Interviewer: What is the target?

Designer: Inorganic pyrophosphatase, the enzyme that splits pyrophosphate into phosphate. The sequence here may be just one domain of it.

Interviewer: The target reads: MENLFWSRLDQLIASSEIIIDRPKGSRHPRYPDFTYPLDYGYLTGTTTVDGHGVDVWQGSVEHRRLTAIACTVDIEKKDAEIKLIIGCTEEDIGIIEDFHNGPFQSAIIIRRE

The starting binder, a nanobody, reads: QVQLQESGGGLVQAGGSLRLSCKASGILVKDYFMTWYRQAPGKERELVALIDDGDEILTVDSVKGRFTISRDNVQNTVYLEMNNLKPEDTAVYYCNAFDIETLRHYWGQGTQVTVSS

A model of the two together, with the target as the first chain:
Amino acid sequence: MENLFWSRLDQLIASSEIIIDRPKGSRHPRYPDFTYPLDYGYLTGTTTVDGHGVDVWQGSVEHRRLTAIACTVDIEKKDAEIKLIIGCTEEDIGIIEDFHNGPFQSAIIIRRE
Amino acid sequence: QVQLQESGGGLVQAGGSLRLSCKASGILVKDYFMTWYRQAPGKERELVALIDDGDEILTVDSVKGRFTISRDNVQNTVYLEMNNLKPEDTAVYYCNAFDIETLRHYWGQGTQVTVSS
């Protein structure tokens, strides 16, 4: 039986809506010379009115299964988050990891077994 | 080509019971995340109960202990058993099938449940 954490994330995806608001190649809203390397967005529930939701990276694989999460810490924003990694190859995951590891932000990737 | 047909709604007195059915074609309910949603007049559609493809169930607190989701893989049908109904349960109830592989939702047309006091 799969770990309940992962099955609950699947249920969260199933009961929410994925909004891609930063498509691959779009400009970063604060740093216009920086572009998103993959589709990036969030899960919104029916009760979320301001767009705050769990962040999602959506990759190049047609089968859009949740395969990993990125656990991020940002010392400039003073926050820690998890980000869902959906439909991503190992190459995509490497791109996501590089995106989230810089001077003020670090991440680890936890893969679904 | 996927079709979901809800049935079993109607008018019932408070404290009563109803059983909703969602007959599926074009998919096998055992392979999908099956969910009952409801939408009351003037309100947003809300999740009521979900059974995933591993038979793990999620039921919202407002109906926990009163409503039970289940599926019959032989009849290819999902049920919502509703007991101890309250006027606030009045809504159109929708069946939803979600494909976790493609992230696609399929919706039924809904069945009206009206609970009188």
């Amino acid at each position: 039986m799969e770990n309940l954490f992962w099955s609950r994330l699947d249920q969260l995806i199933a009961s929410s809506e994925i909004i891609i608001d930063r498509p691959k190649g779009s400009r970063h809203p604060r740093y216009p010379d920086f572009t998103y390397p993959l589709d990036y967005g969030y899960l919104t529930g029916t009760t979320t009115v301001d767009g705050h939701g769990v962040d999602v990276w959506q990759g190049s694989v047609e089968h859009r299964r949740l395969t990993a999460i990125a656990c991020t810490v940002d010392i400039e924003k003073k926050d820690a988050e998890i980000k869902l990694i959906i439909g991503c190859t190992e190459e995509d995951i490497g791109i996501i990891e590089d995106f989230h590891n810089g001077p003020f932000q670090s991440a680890i990737i936890i893969r679904r077994e | 080509q996927v079709q979901l047909q809800e049935s079993g709604g109607g008018l019932v007195q408070a404290g009563g019971s109803l059983r909703l059915s969602c007959k599926a074609s074009g998919i096998l309910v055992k392979d999908y995340f099956m969910t009952w949603y409801r939408q009351a007049p003037g309100k947003e559609r809300e999740l009521v109960a979900l059974i995933d493809d591993g038979d793990e169930i999620l039921t919202v607190d407002s109906v926990k202990g009163r409503f039970t989701i289940s599926r019959d893989n032989v009849q290819n049908t999902v049920y919502l058993e509703m007991n101890n109904l309250k006027p606030e349960d009045t809504a159109v109830y929708y069946c939803n099938a979600f494909d976790i592989e493609t992230l696609r939702h399929y919706w039924g047309q809904g069945t009206q449940v009206t609970v009188s006091s």

Where is the site?

Designer: It covers a helical stretch of the target, from Ser7 to Ser15, and a loop around Arg64 and Arg65. Numbering runs sequentially along each chain, with no antibody scheme. All the structures and binding effects we discuss are computed, not measured.

Interviewer: Each step mutates the incumbent, the best binder so far. What does Phe33Tyr/Phe98Ser do?

Designer: Phe33, in the binder's CDR1 loop, rests on target Asp10, Gln11 and Ala14, while Phe98 in CDR3 covers Ile13 and Ala14. Predicted binding is much weaker, and no reliable pose emerges. Making both sites more polar probably spoils a nonpolar fit around Ala14.

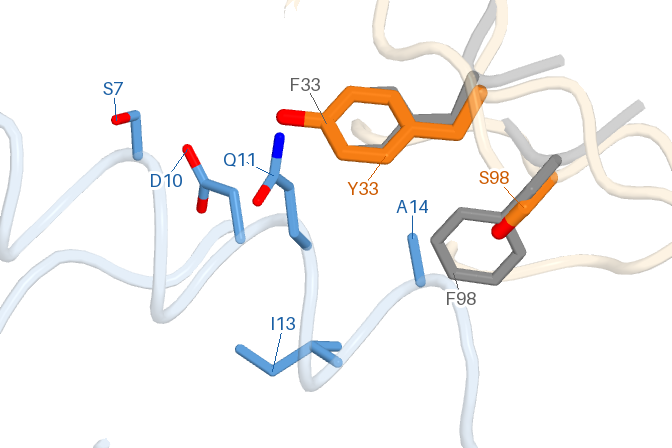
Phe33Tyr/Phe98Ser near target Asp10, Gln11, Ile13 and Ala14, with old side chains gray, new ones orange and target residues blue. Each close-up shows one of several predicted models, with close polar atoms joined by dashes; a bond that most other predictions lack is treated as absent in the text.

Interviewer: What about Ile57Lys/Leu103Tyr?

Designer: Ile57 in CDR2 grazes target Arg8 and Gln11, and Leu103 in CDR3 leans on Arg64. The pair is inferior by the score. Tyr103 hydrogen-bonds to Asp10 and the Leu66 backbone and packs widely, but Lys57 finds no lasting partner, and binder Glu56 loses its backbone hydrogen bond to Gln11. The cost in CDR2 may outweigh the gains.

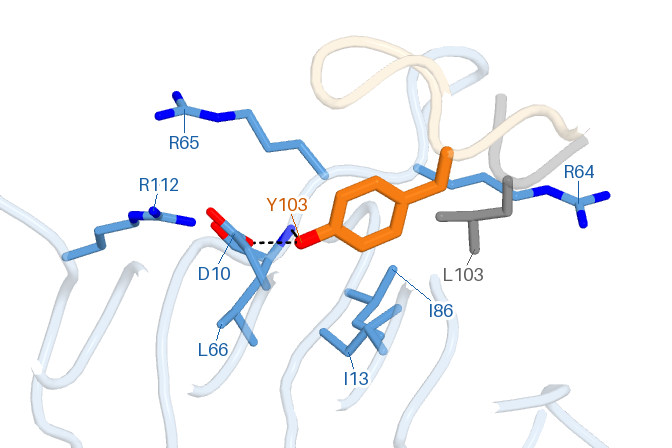
Leu103Tyr with target Asp10, Ile13, Arg64, Arg65, Leu66 and Ile86.

Interviewer: And Leu50Ile/Phe98Tyr?

Designer: Leu50 in CDR2 lies against target Gln11, and Phe98 against Ile13 and Ala14. Predicted affinity decreases. Ile50 keeps Gln11, and binder Ile57 gains a backbone hydrogen bond to Arg8, but Tyr98 lets go of Ile13, and binder Ile100 of Arg65. The added hydroxyl may unsettle CDR3.

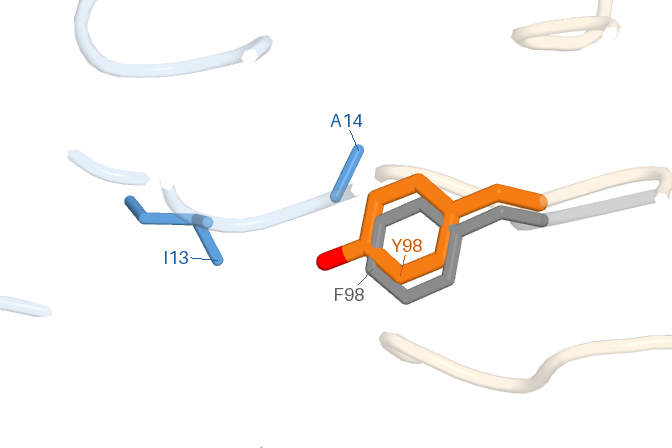
Phe98Tyr beside target Ile13 and Ala14.

Interviewer: How does Phe33Leu/Ile100Trp fare?

Designer: Phe33 sits on the helix, and Ile100 in CDR3 touches target Asp10 and Arg65. This is predicted to be severely damaging, with no trustworthy placement. Tryptophan may be too bulky between helix and loop, though losing the ring at 33 could contribute.

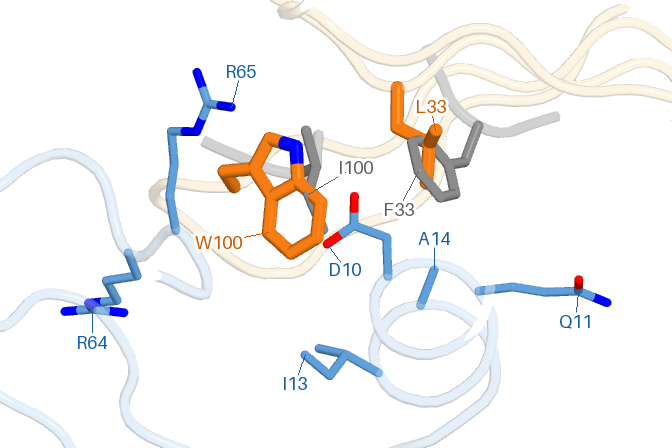
Phe33Leu/Ile100Trp near target Asp10, Gln11, Ala14 and Arg65.

Interviewer: What happens with Glu56Ser/Leu103Asp?

Designer: Glu56 in CDR2 makes a backbone hydrogen bond to target Gln11, and Leu103 contacts Arg64. Predicted affinity decreases sharply, and the pose is uncertain. Serine could keep a backbone bond, so the old contacts explain little. A charge at 103 may suit the nearby nonpolar surface poorly.

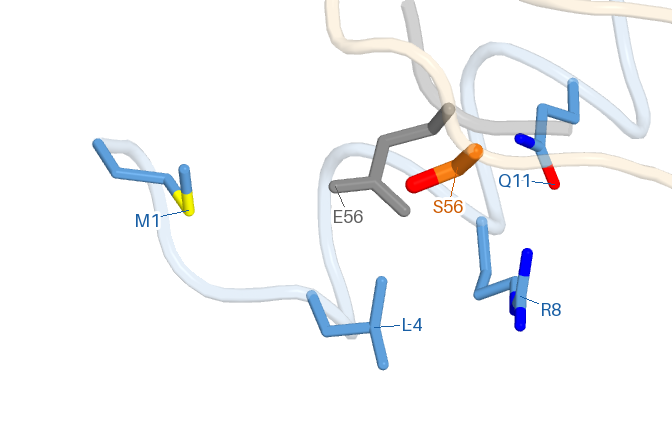
Glu56Ser with target Leu4, Arg8 and Gln11.

Interviewer: And Phe98Val/Leu103Gln?

Designer: These replace the CDR3 residues on target Ile13 and Ala14, and on Arg64. The pair is predicted to be tolerated, with about the same result, so the incumbent stays. Val98 retains only Ala14, but Gln103 takes over Ile13 and hydrogen-bonds to the Arg64 backbone. Binder Ile57 and His105 add hydrogen bonds to Arg8 and Ala14. Together these plausibly offset the missing ring.

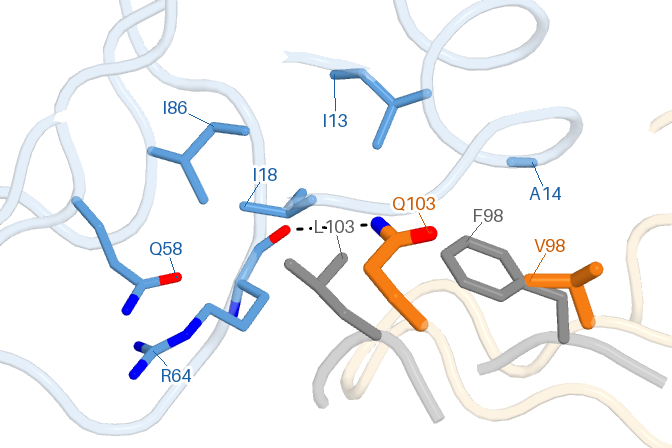
Phe98Val/Leu103Gln with target Ile13, Ala14 and Arg64.

Interviewer: What of Phe33Asp/Ile100Val?

Designer: Both original residues touch target Asp10, with Phe33 also on Gln11 and Ala14, and Ile100 on Arg65. The variant is far inferior by the score and has no dependable pose. A carboxylate next to Asp10 probably repels it, and valine offers less packing surface.

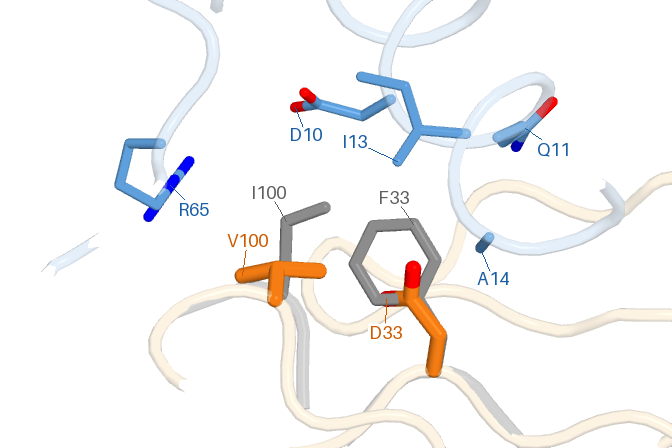
Phe33Asp/Ile100Val, laid onto the earlier design's pose, near target Asp10, Gln11, Ala14 and Arg65.

Interviewer: What comes of Leu50Val/Ile57Phe?

Designer: Leu50 presses on target Gln11, while Ile57 only brushes Gln11 and Arg8. Predicted binding is far weaker, with no clear docking position. Valine may fall short of the helix, or phenylalanine may disturb CDR2.

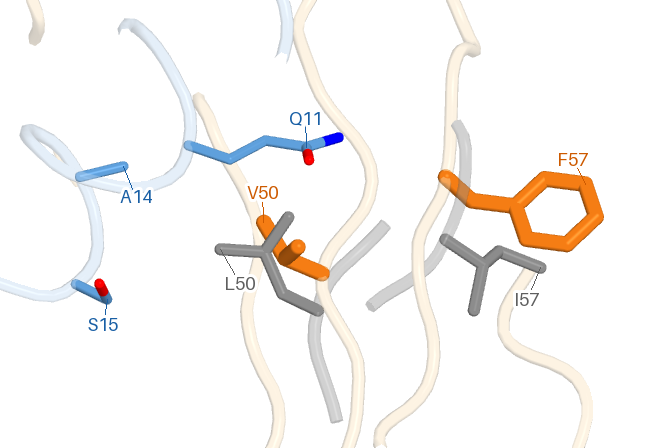
Leu50Val/Ile57Phe near target Gln11, Ala14 and Ser15.

Interviewer: And Phe33Leu/Leu103Met?

Designer: Phe33 spans target Asp10, Gln11 and Ala14, and Leu103 meets Arg64. This is predicted to be damaging. Met103 extends to Ile13 and Ile86, but Leu33 misses Asp10, and binder Ile100 slips off Arg65. Leucine probably covers the helix less well than a ring. Still, it permits a pose here, which casts suspicion on Trp100 in the earlier pairing.

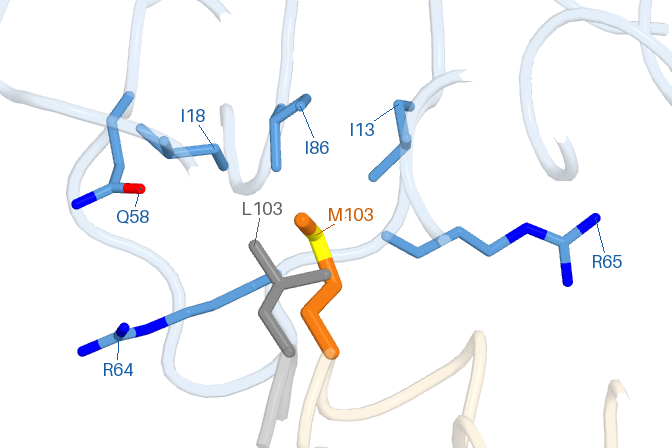
Leu103Met with target Ile13, Arg64 and Ile86.

Interviewer: How about Phe33Tyr/Leu50Ser?

Designer: Both original side chains pack against target Gln11. Predicted affinity decreases steeply, and the complex cannot be placed reliably. Two hydroxyls, one on a much shorter side chain, likely weaken the nonpolar face presented to the helix.

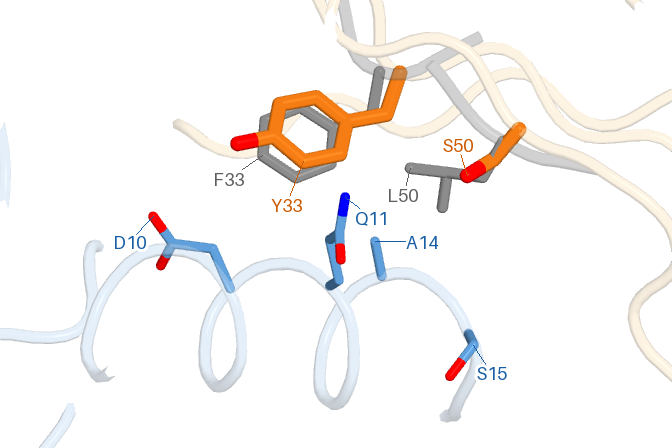
Phe33Tyr/Leu50Ser near target Asp10, Gln11, Ala14 and Ser15.

Interviewer: And Phe33His/Leu50Thr?

Designer: These replace the same neighbours of target Gln11. The result is much inferior by the score, again without a credible pose. Histidine keeps a ring and threonine a methyl group, but both are smaller and more polar, apparently a poor combination here.

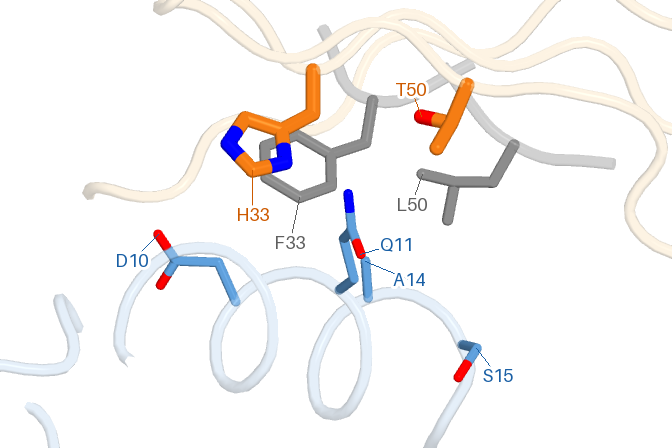
Phe33His/Leu50Thr near target Asp10, Gln11, Ala14 and Ser15.

Interviewer: What does Leu50His/Phe98Tyr give?

Designer: Leu50 contacts target Gln11, and Phe98 contacts Ile13 and Ala14. The pair is predicted to be very damaging, leaving the pose unresolved. Tyr98 allows a pose alongside Ile50, so the polar ring at 50 is the likely source of the extra loss.

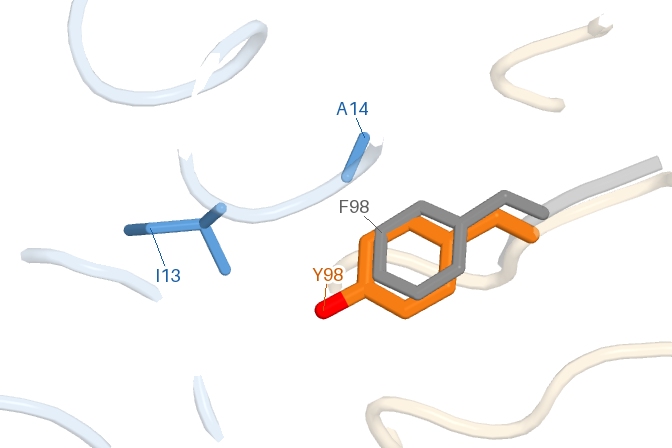
Phe98Tyr next to target Ile13 and Ala14.

Interviewer: And Ile100Tyr/Glu101Asp?

Designer: Ile100 touches target Asp10 and Arg65. Glu101, also in CDR3, forms a salt bridge with Arg65 and a backbone hydrogen bond with Arg64. Predicted binding is stronger, and this becomes the incumbent. Tyr100 keeps that packing, adds Ile13 and hydrogen-bonds to Asp10. Asp101 preserves the salt bridge and rests on His63. A ring with a hydrogen-bond donor seems to suit this mixed surface, though the credit belongs to the pair.

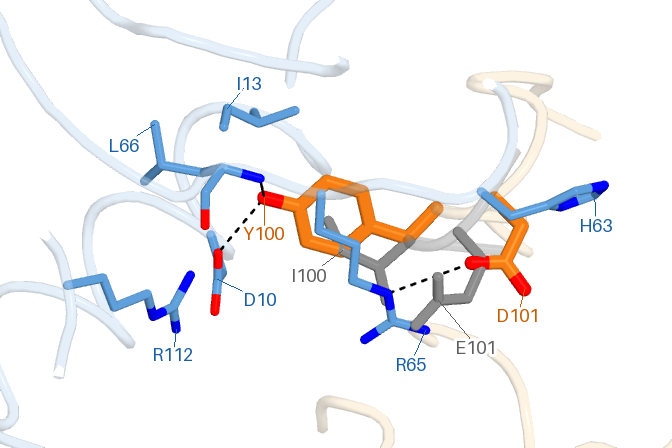
Ile100Tyr/Glu101Asp with target Asp10, Ile13, His63 and Arg65.

Interviewer: From that incumbent, what does Glu56Ile/Phe98Val do?

Designer: Glu56 now touches target Leu4 besides bonding to Gln11, and Phe98 still covers Ile13 and Ala14. Predicted affinity decreases. Ile56 keeps the backbone bond but loses Leu4, and Val98 holds only Ala14. Binder Leu103 picks up Ile13, among other gains, yet binder Asp53 and Tyr100 both lose Arg65, which may account for the decline.

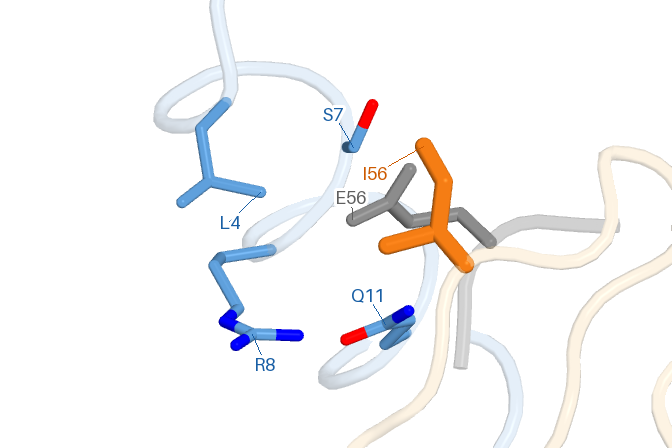
Glu56Ile with target Leu4, Ser7, Arg8 and Gln11.

Interviewer: What about Asp53Tyr/Tyr100His?

Designer: Asp53 in CDR2 forms a salt bridge with target Arg65, while Tyr100 engages Asp10, Ile13 and Arg65. Predicted binding is greatly weakened, and no convincing pose remains. The pair removes a charge partner of Arg65 and shortens the ring that reaches Asp10, and either could matter.

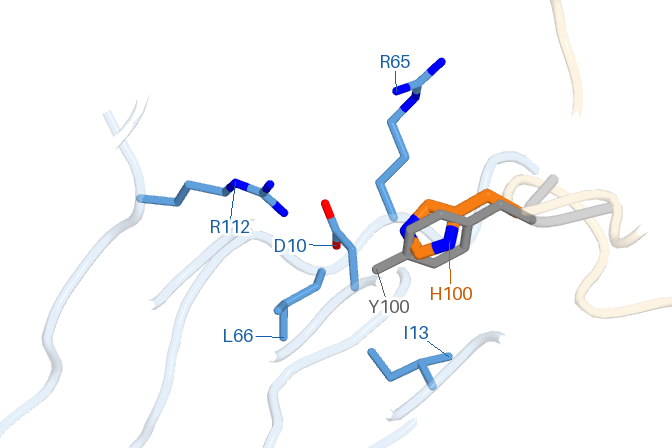
Tyr100His near target Asp10, Ile13, Arg65 and Leu66.

Interviewer: And Leu50Ile/Leu58Tyr?

Designer: Leu50 rests on target Gln11, and Leu58 in CDR2 hardly reaches Arg8 and Gln11. The pair is predicted to be advantageous and becomes the incumbent. Ile50 maintains the Gln11 contact, while Tyr58 settles against Arg8. Aromatic rings pack well on arginine, making that the likelier source of the gain, though no variant isolates it.

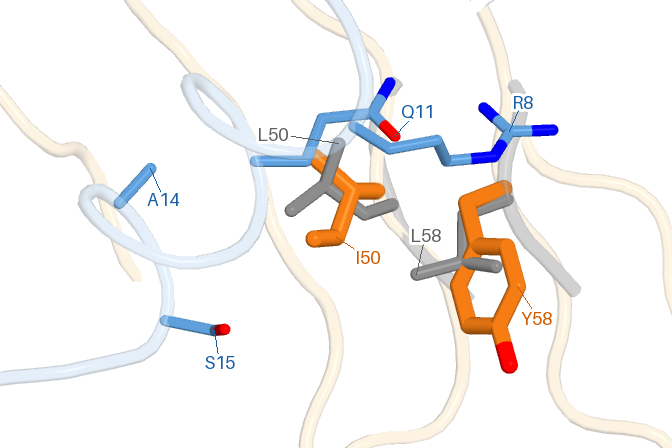
Leu50Ile/Leu58Tyr with target Arg8, Gln11, Ala14 and Ser15.

Interviewer: What does Phe33Thr/Asp101Ser do?

Designer: Phe33 lies over target Asp10, Gln11 and Ala14, while Asp101 holds His63 and pairs with Arg65. The variant is inferior by the score. Thr33 keeps only Ala14, Ser101 just skims His63 and Arg64, and binder Glu56 loses a salt bridge with Arg8. New packing by binder Asp52 and Glu56 apparently cannot replace the ring and the charge pairs.

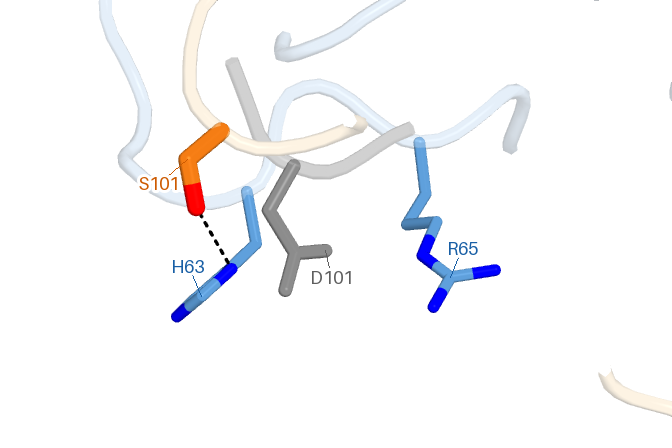
Asp101Ser beside target His63 and Arg65.

Interviewer: Which design is best overall?

Designer: The one carrying Leu50Ile/Leu58Tyr/Ile100Tyr/Glu101Asp. Its predicted binding is much stronger than the starting binder's, and its interface is modelled with confidence.

Its sequence is: QVQLQESGGGLVQAGGSLRLSCKASGILVKDYFMTWYRQAPGKERELVAIIDDGDEIYTVDSVKGRFTISRDNVQNTVYLEMNNLKPEDTAVYYCNAFDYDTLRHYWGQGTQVTVSS

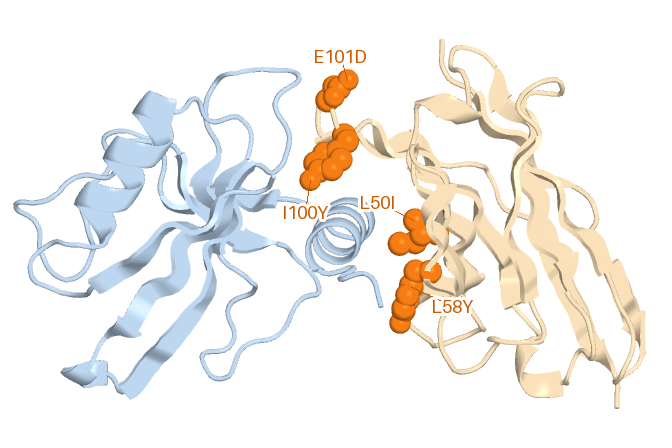
The final complex, with the target pale blue, the binder pale orange and side chains that differ from the start as orange spheres.

Interviewer: So what does this target want from a binder?

Designer: The predictions favor nonpolar cover for its helix: phenylalanine at binder position 33, leucine or isoleucine at 50, and phenylalanine at 98, although valine there is tolerated alongside Gln103. Binder Asp52 and the Glu56 backbone supply hydrogen bonds to target Gln11.

They also favor acids and rings around the target's arginines. Binder Asp53 and Asp101 pair with Arg65, and Glu56 with Arg8. Tyr58 packs on Arg8, while Tyr100 links helix and loop, hydrogen-bonding to Asp10 and the Leu66 backbone.

Because the mutations come in pairs, individual blame is uncertain. Still, the predictions argue against small or polar residues at 33 and 50, against tryptophan, valine or histidine at 100, and against giving up the acids facing Arg65.